Side-chain replacements in a minibinder against a ribosomal subunit interface protein

The target was a bacterial ribosomal subunit interface protein, with the sequence: MEVFFNTDNNIEGKERIESYFSNKIKEDLSRFDDRVTRVEVHLSDENGDKGGANDKKCILEVRPQGLKPVAVSSQENTVEQAISGATKKMISSLTSLIGKLQNH

The starting minibinder had the sequence: MSKEEVMRRLREVDPDAAIVADLADISPDLEKVREYADGNAEYGIFSREVYELVVAYVDAVEEARQ

This is the structural model for those sequences.
């Protein structure tokens, strides 16, 4: 499984965040390794130069083998929380999608 | 509806879907965004209303890029 980031340049610590969360996402989604080879991550800050609450966004995109692509998102106070929230939503969505295929 | 009006309505109906629709503003390949909308709708992540708003948003972005 490979994780690709598209991170806004206004997000502080971009390289550190991408390195750490690339490994974290691979671990969290590891049970889907047989169907998911690529995860795209989009990180943005809606209020970058103004500040504000819940202004960090994460979008996860996957194309599971044999399924239509899926995208989920989360918006939180920190980039770390936004990534964690989107990952949980992706786990839930993939578990449901794959469960439907197995119960066919 | 204008691009801004569609996004305003989408944020009102489903803020998480609105965040996914923002991909259209930065994506060089709008067909990829449409594929994600189709998949999300098929799997019940998007309601029919949300799906139609997301597609309308992508259509408006495409028109603006002429």
């Amino acid at each position: 499984m490979e994780v690709f980031f598209n991170t806004d340049n206004n997000i502080e610590g971009k390289e550190r965040i991408e390195s750490y969360f690339s490994n974290k996402i691979k671990e969290d989604l590891s049970r889907f390794d047989d169907r998911v080879t690529r995860v795209e991550v989009h990180l943005s800050d809606e209020n970058g130069d103004k500040g504000g609450a819940n202004d960090k966004k994460c979008i996860l995109e996957v194309r599971p083998q044999g399924l239509k692509p899926v995208a989920v998102s989360s918006q939180e106070n920190t980039v770390e929380q936004a990534i964690s929230g989107a990952t949980k939503k992706m786990i839930s969505s993939l578990t449901s999608l794959i469960g439907k295929l197995q119960n066919h | 509806m204008s691009k801004e009006e569609v996004m305003r309505r989408l944020r009102e109906v489903d803020p998480d879907a609105a965040i996914v629709a923002d991909l259209a503003d930065i994506s060089p390949d709008l067909e990829k965004v449409r594929e994600y909308a189709d998949g999300n709708a098929e799997y019940g992540i998007f309601s029919r209303e949300v799906y139609e708003l997301v597609v309308a948003y992508v259509d408006a972005v495409e028109e603006a890029r002429q």

Every structure and binding outcome described here was predicted by computer, and none was measured in an experiment.

The first step was Ile45→Tyr, in a binder loop where isoleucine only grazed the target's Val70 and Ser93. The replacement was computed to be strongly unfavorable, and the starting design remained the current lead. The variant could not be placed reliably on the target, perhaps because this spot had no room for an aromatic ring.

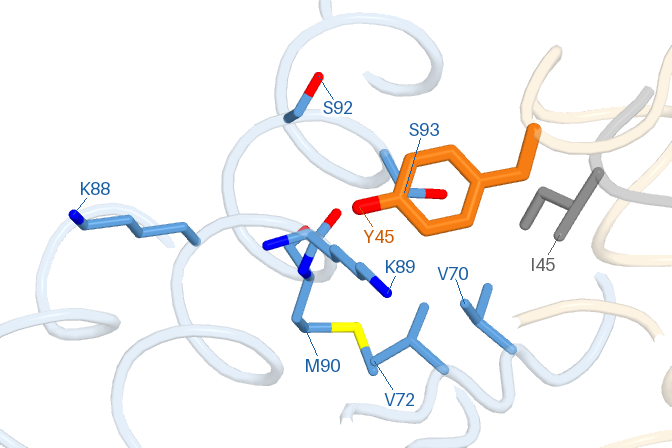
Ile45→Tyr near the target's Val70 and Ser93, with the old side chain gray, the new one orange and target residues blue. Here and below, any dashes link polar atoms that lie close in one sampled model; some don't hold up in repeat predictions, and the text doesn't count them.

Next came Lys32→His/Glu35→Tyr, in the binder's third helix. Lys32 had formed a salt bridge with the target's Glu40, and Glu35 another with its Arg63. The pair was computed to be unfavorable. Histidine merely brushed the target's Glu61, while tyrosine rested against its Pro69. These contacts may have been poor compensation for the charge pairing, though the two effects could not be separated.

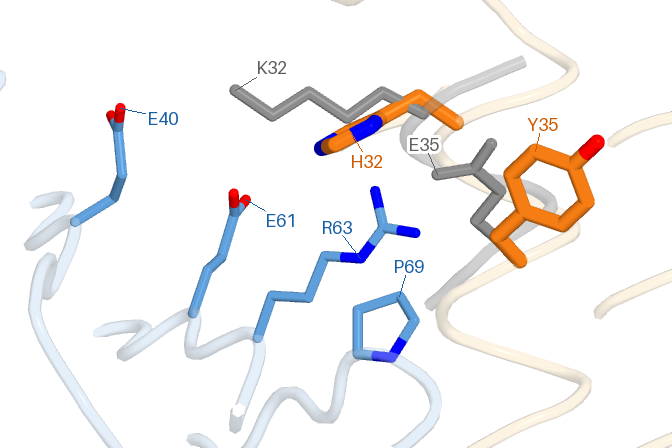
Lys32→His/Glu35→Tyr with the target's Glu40, Glu61, Arg63 and Pro69.

Tyr43→Leu changed a third-helix residue that lay against the target's Leu67, Lys68, Val70 and Leu97 and hydrogen-bonded to the backbone of Lys68. This step was computed to be unfavorable, and its binding geometry was uncertain. Leucine is hydrophobic too, but it probably could not stand in for a broad ring tipped with a hydroxyl.

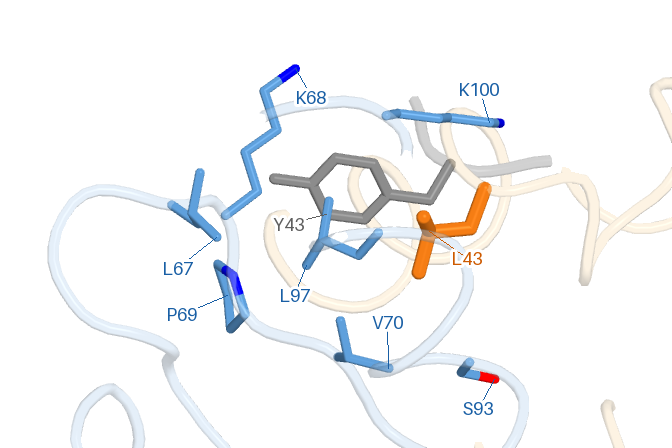
Tyr43→Leu among the target's Leu67, Lys68, Val70 and Leu97.

Leu23→Tyr/Asn40→Tyr involved two binder helices. Leu23, in the second, touched the target's His42, Ile59 and Glu61, while Asn40, in the third, hydrogen-bonded to the backbone of the target's Ala71. Together the replacements were computed to be highly unfavorable. No dependable complex emerged, and either larger side chain might have crowded the target's strands.

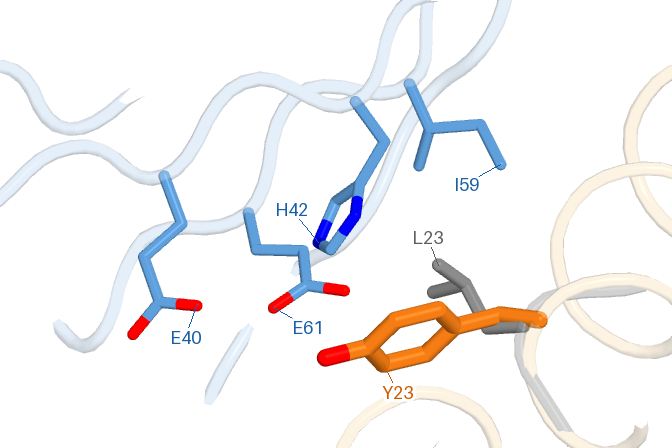
Leu23→Tyr, laid onto the earlier design's pose, beside the target's His42, Ile59 and Glu61.

The following step made Asn40→Tyr alone, at the residue bonded to the target's Ala71 backbone. It was computed to be strongly unfavorable, with no trustworthy placement, so this replacement was enough for a large loss. Asparagine's short amide can pair with an exposed strand backbone at close range, which tyrosine presumably could not do.

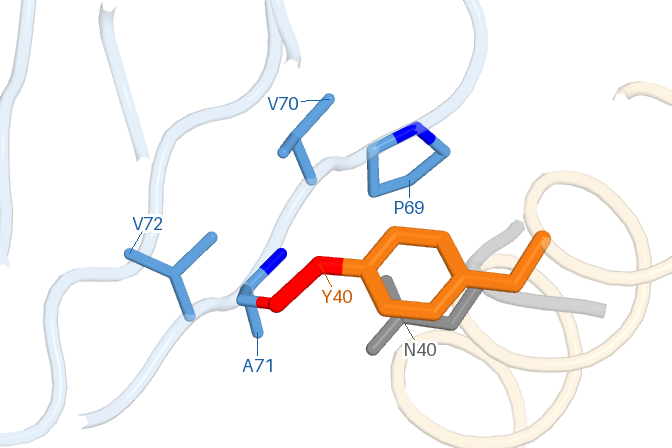
Asn40→Tyr beside the target's Val70, Ala71 and Val72.

In the binder's second helix, Ile19→Tyr replaced a side chain nestled among the target's Lys57, Ile59, Ser73 and Gln75. The computed effect was unfavorable. The binder's position became uncertain, possibly because a long, rigid ring fitted this stretch of sheet less well than isoleucine.

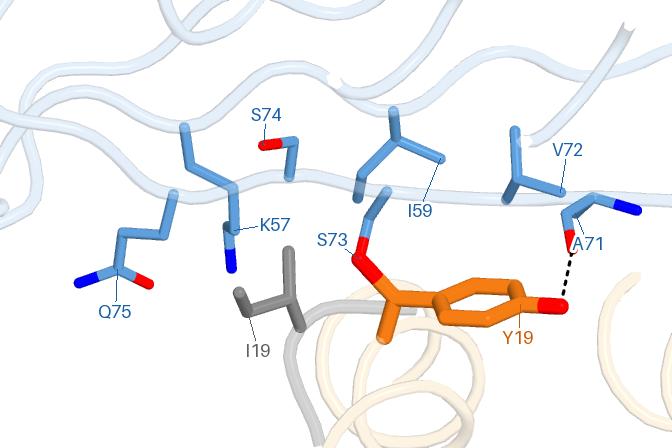
Ile19→Tyr with the target's Lys57, Ile59, Ser73 and Gln75.

Glu35→Leu/Tyr43→Arg exchanged both the partner of the target's Arg63 and the ring lying on its Leu67, Lys68, Val70 and Leu97. This combination was computed to be very unfavorable, and its contacts could not be read with confidence. A positive charge would plausibly be unwelcome on a hydrophobic patch beside a lysine, but arginine was never tried alone.

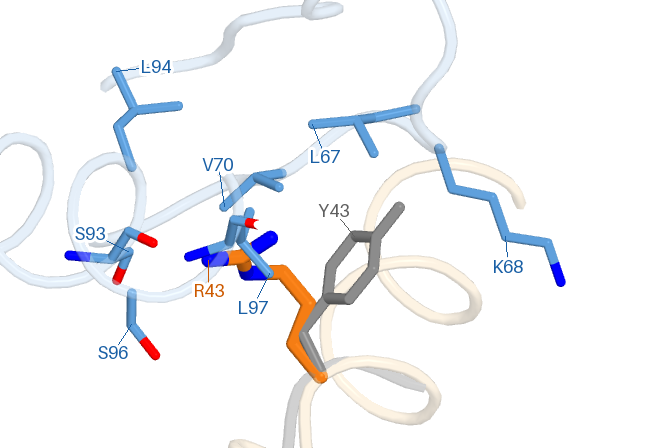
Tyr43→Arg, laid onto the earlier design's pose, near the target's Leu67, Lys68, Val70 and Leu97.

Then came Asp22→Tyr/Glu35→Tyr. The binder's Asp22 had paired with the target's Lys57 while sitting near the like charge of its Glu46, and Glu35 had paired with the target's Arg63. The step was computed to be unfavorable. Tyr22 only skimmed Glu46 and Lys57, and Tyr35 leaned on the target's Arg63, Lys68 and Pro69. The added ring contacts apparently did not offset the costs, whichever replacement incurred them.

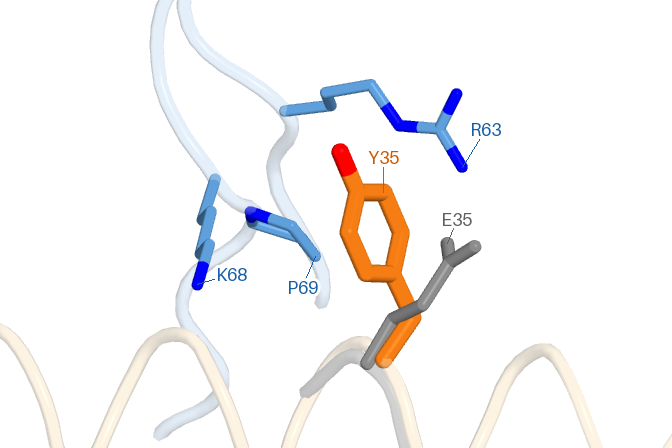
Glu35→Tyr beside the target's Arg63, Lys68 and Pro69.

Ile19→Gln put a polar side chain where isoleucine met the target's Lys57, Ile59, Ser73 and Gln75. It was computed to be about neutral and was not carried forward. Glutamine lost the Ile59 contact but stayed against Lys57 and Ser73, with hydrogen bonds to Ser73 and Gln75 and a backbone hydrogen bond with Lys57. Polar bonding seemed to balance the lost hydrophobic contact.

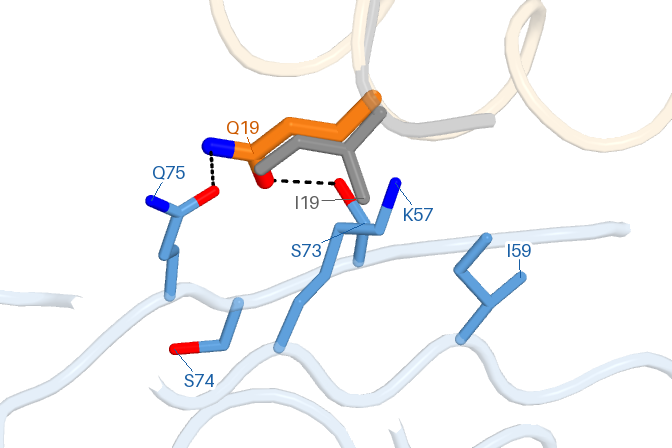
Ile19→Gln among the target's Lys57, Ile59, Ser73 and Gln75.

Glu42→Asp shortened a third-helix side chain that lay along the target's Lys68 and formed a salt bridge with it. The computed outcome was essentially unchanged, so the current lead stayed. Aspartate kept both interactions, and the binder's Glu35 gained contact with the target's Pro69. A flexible lysine could probably reach an acid of either length.

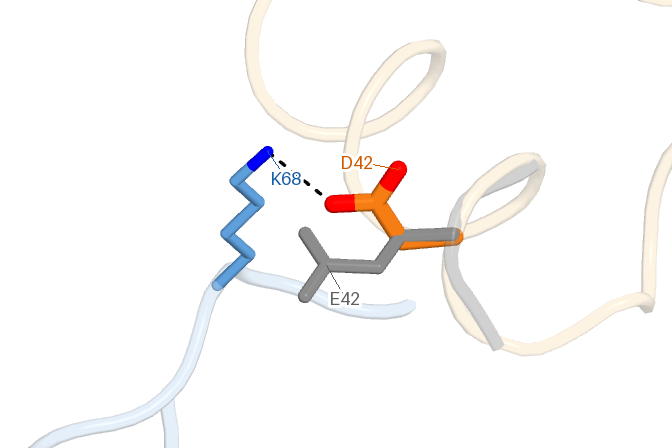
Glu42→Asp beside the target's Lys68.

The next step was Val20→Ile/Lys32→Arg. Val20, in the binder's second helix, sat on the target's Ala71 and Val72, and Lys32 paired with its Glu40. The two replacements were computed to be strongly favorable, and both entered the current lead. Isoleucine kept valine's contacts and also reached the target's Ser73, while arginine lay against Glu40 and bridged to both it and the target's Glu61. Fuller packing along the strand, a broader charged group, or both could have supplied the gain.

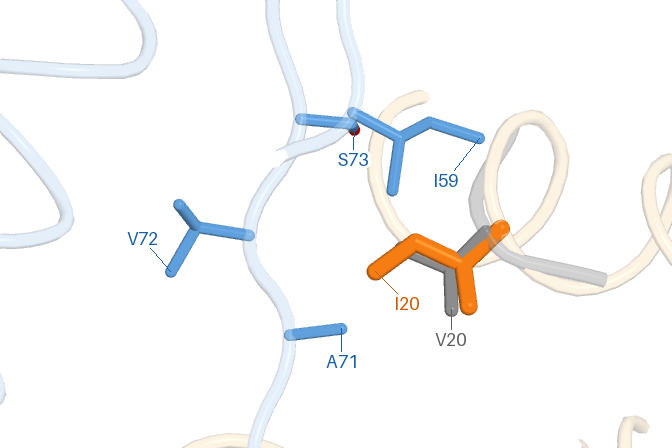
Val20→Ile against the target's Ala71, Val72 and Ser73.

On that background, Tyr36→Ile changed a third-helix residue that hydrogen-bonded to the target's Glu61 and also touched its Pro69, Val70 and Ala71. This was computed to be favorable and was kept. Isoleucine retained contact with Glu61, Pro69 and Ala71 but had no hydrogen bond, and the salt bridges from binder Arg32 to target Glu40 and from binder Glu35 to target Arg63 disappeared. The contacts did not explain the gain, although a compact side chain may have seated more easily.

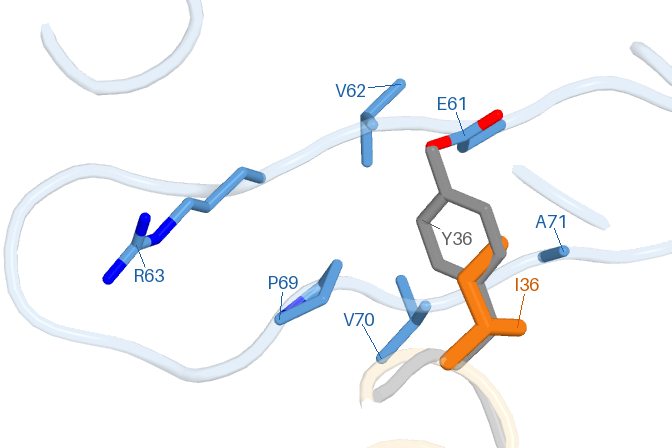
Tyr36→Ile with the target's Glu61, Pro69, Val70 and Ala71.

Asn40→Tyr was then made in the updated lead, where asparagine still bonded to the backbone of the target's Ala71. The computed result was strongly unfavorable, with no reliable arrangement of the two chains. Shrinking the binder's nearby residue 36 had apparently not made tyrosine acceptable here.

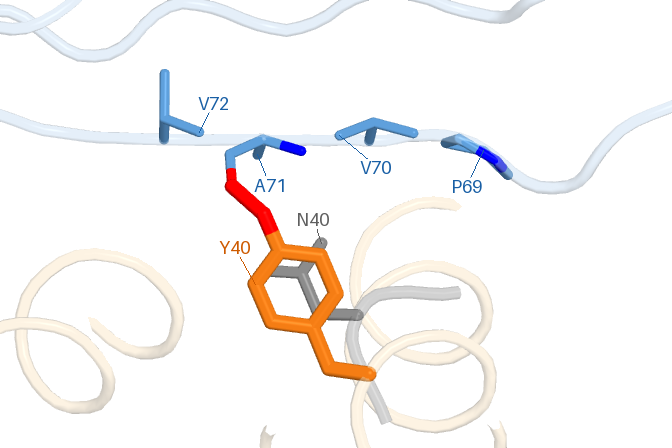
Asn40→Tyr near the target's Pro69, Val70 and Ala71.

Ile19→Tyr also returned, with isoleucine still touching the target's Lys57, Ile59, Ser73 and Gln75. Against the current lead, it was computed to be unfavorable. Tyrosine contacted Lys57, Ser73 and Gln75 and hydrogen-bonded to Gln75, but missed Ile59. Since glutamine had given up Ile59 at no evident cost, the ring's bulk or its more limited hydrogen bonding was the likelier problem.

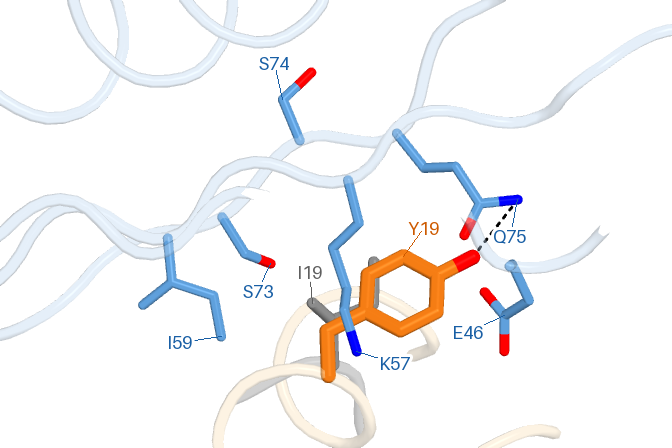
Ile19→Tyr beside the target's Lys57, Ile59, Ser73 and Gln75.

Gly39→Glu added a side chain where the binder's third helix lightly met the target's Lys68, Pro69 and Val70. The replacement was computed to be highly unfavorable, and no convincing complex was predicted. Glycine probably let the helix pass closer to the target than glutamate could.

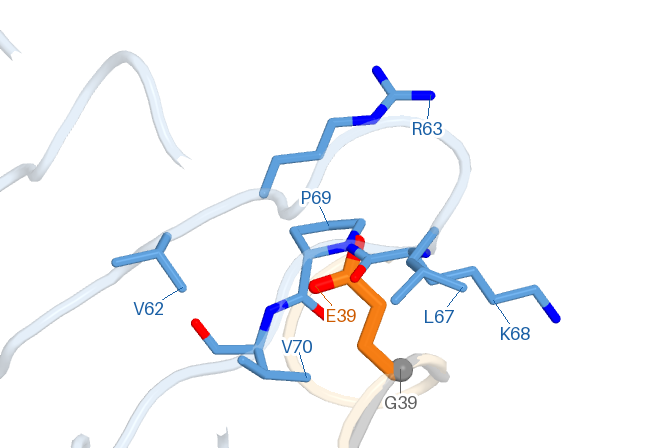
Gly39→Glu, laid onto the earlier design's pose, by the target's Lys68, Pro69 and Val70.

With Asp22→Thr, a neutral residue replaced the second-helix acid that paired with the target's Lys57. The step was computed to be favorable, and the variant became the current lead. Threonine made only a glancing contact with the target's Ile59, so the contacts offered little explanation. Removing a negative charge near the target's Glu46 may have helped, although tyrosine had also removed it, within an unfavorable pair.

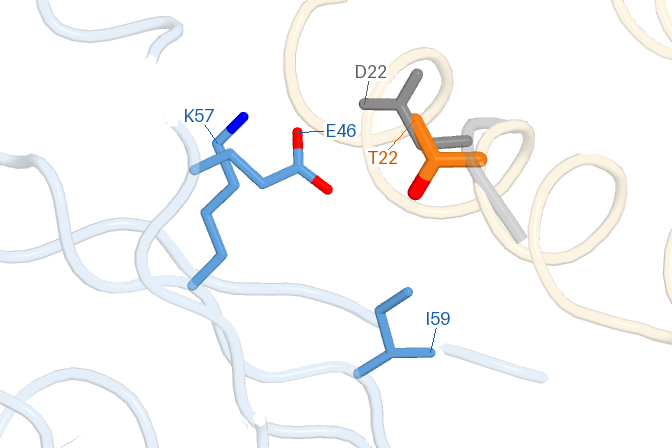
Asp22→Thr near the target's Glu46, Lys57 and Ile59.

Ile20→Gln altered the binder residue lying along the target's Ala71, Val72 and Ser73. It was computed to be very unfavorable. Glutamine held on to Ala71 alone, and new contacts elsewhere, from binder Ile36 and Asn40 to target Val70 and from binder Ile45 to target Ser93, did not compensate. The site appeared to prefer a branched hydrophobic group to an amide, which is costly to take out of water.

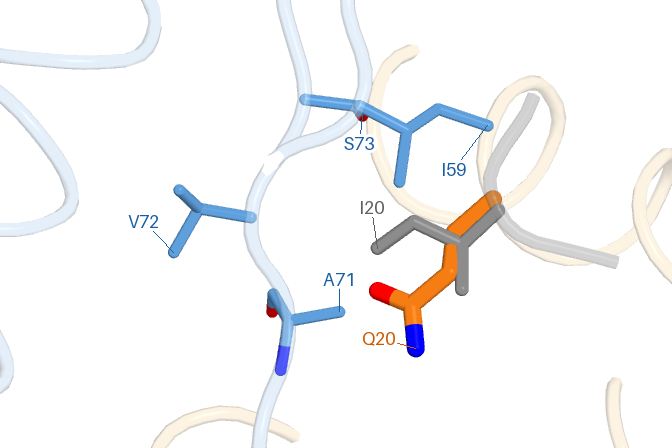
Ile20→Gln with the target's Ala71, Val72 and Ser73.

Ile19→Asp/Ile36→Asn made two binder positions polar. Ile19 had touched the target's Lys57, Ile59, Ser73 and Gln75, and Ile36 its Glu61, Pro69 and Ala71. The pair was computed to be strongly unfavorable. Aspartate touched Lys57 and hydrogen-bonded to Ser73, while asparagine bonded to Glu61 and stayed against Pro69 and Ala71. The binder's Thr22 gained a hydrogen bond to Lys57 and its Leu23 a contact with Glu61, but its Asp16 lost a backbone hydrogen bond with Ser73 and its Tyr43 left the target's Leu67. The new polar bonds probably could not repay the lost hydrophobic packing, though neither replacement was isolated.

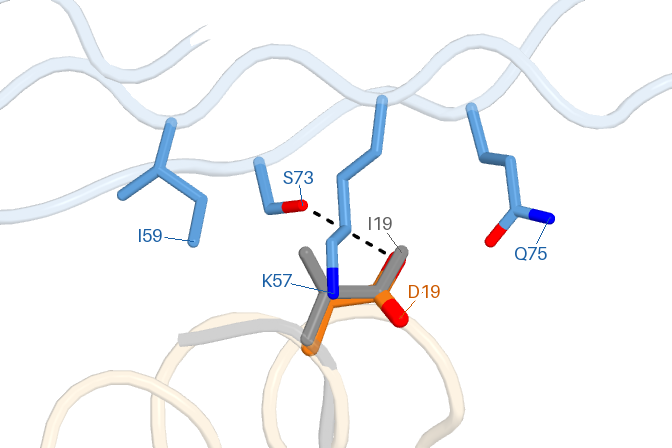
Ile19→Asp among the target's Lys57, Ile59, Ser73 and Gln75.

Gly39→Asp placed a shorter acid at the binder glycine that skirted the target's Lys68, Pro69 and Val70. Its effect was computed to be highly unfavorable, and the binder could not be positioned with confidence. As with glutamate, lack of room was a likely cause, but with only acids tried, charge could not be excluded.

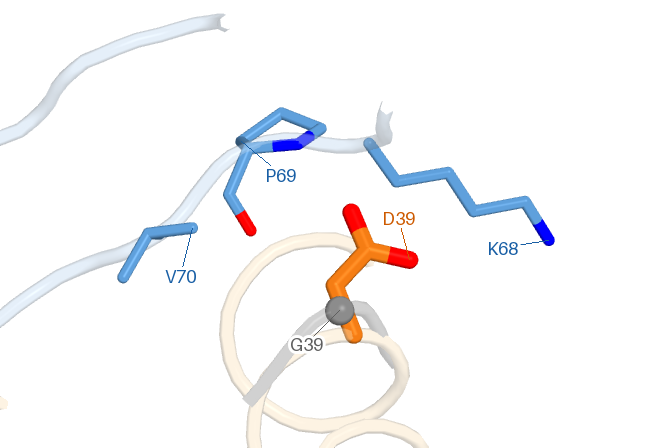
Gly39→Asp beside the target's Lys68, Pro69 and Val70.

The best design overall carried Val20→Ile/Asp22→Thr/Lys32→Arg/Tyr36→Ile. It was computed to be far more favorable than the start, and its interface was predicted with confidence. Its sequence was: MSKEEVMRRLREVDPDAAIIATLADISPDLERVREIADGNAEYGIFSREVYELVVAYVDAVEEARQ

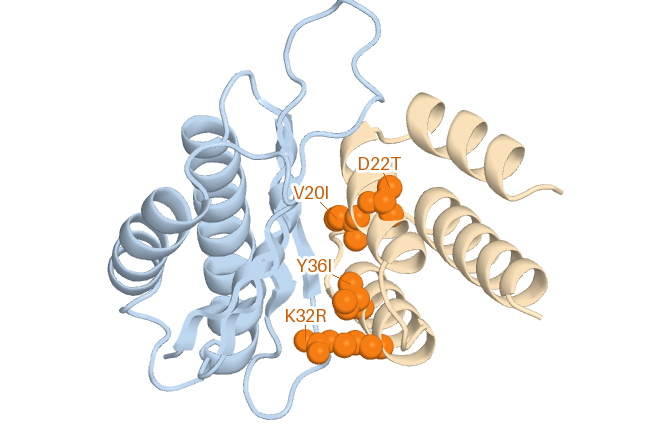
The whole final complex, with the target pale blue, the binder pale orange and the side chains that differ from the start as orange spheres.

Taken together, the predictions favored a binder that laid compact hydrophobic side chains across the target's strands. Binder Ile20 covered target Ala71 to Ser73, binder Ile36 met target Glu61, Pro69 and Ala71, and binder Leu23 rested on target His42 and Ile59. Binder position 19 accepted isoleucine or a hydrogen-bonding glutamine. The predictions also favored keeping the binder's Asn40 and Tyr43, both bonded to the target's backbone, with the tyrosine ring covering a hydrophobic patch, along with glycine at 39 and isoleucine at 45.

Around that core, the best design paired its Asp16, Arg32 and Glu42 with the target's Lys89, Glu61 and Lys68, respectively, and aspartate served about as well at 42. Not every salt bridge was worth keeping, since neutral threonine was preferred at 22. The predictions argued against tyrosine at binder positions 19, 40 and 45, glutamine at 20, acids at 39, and giving up the tyrosine at 43.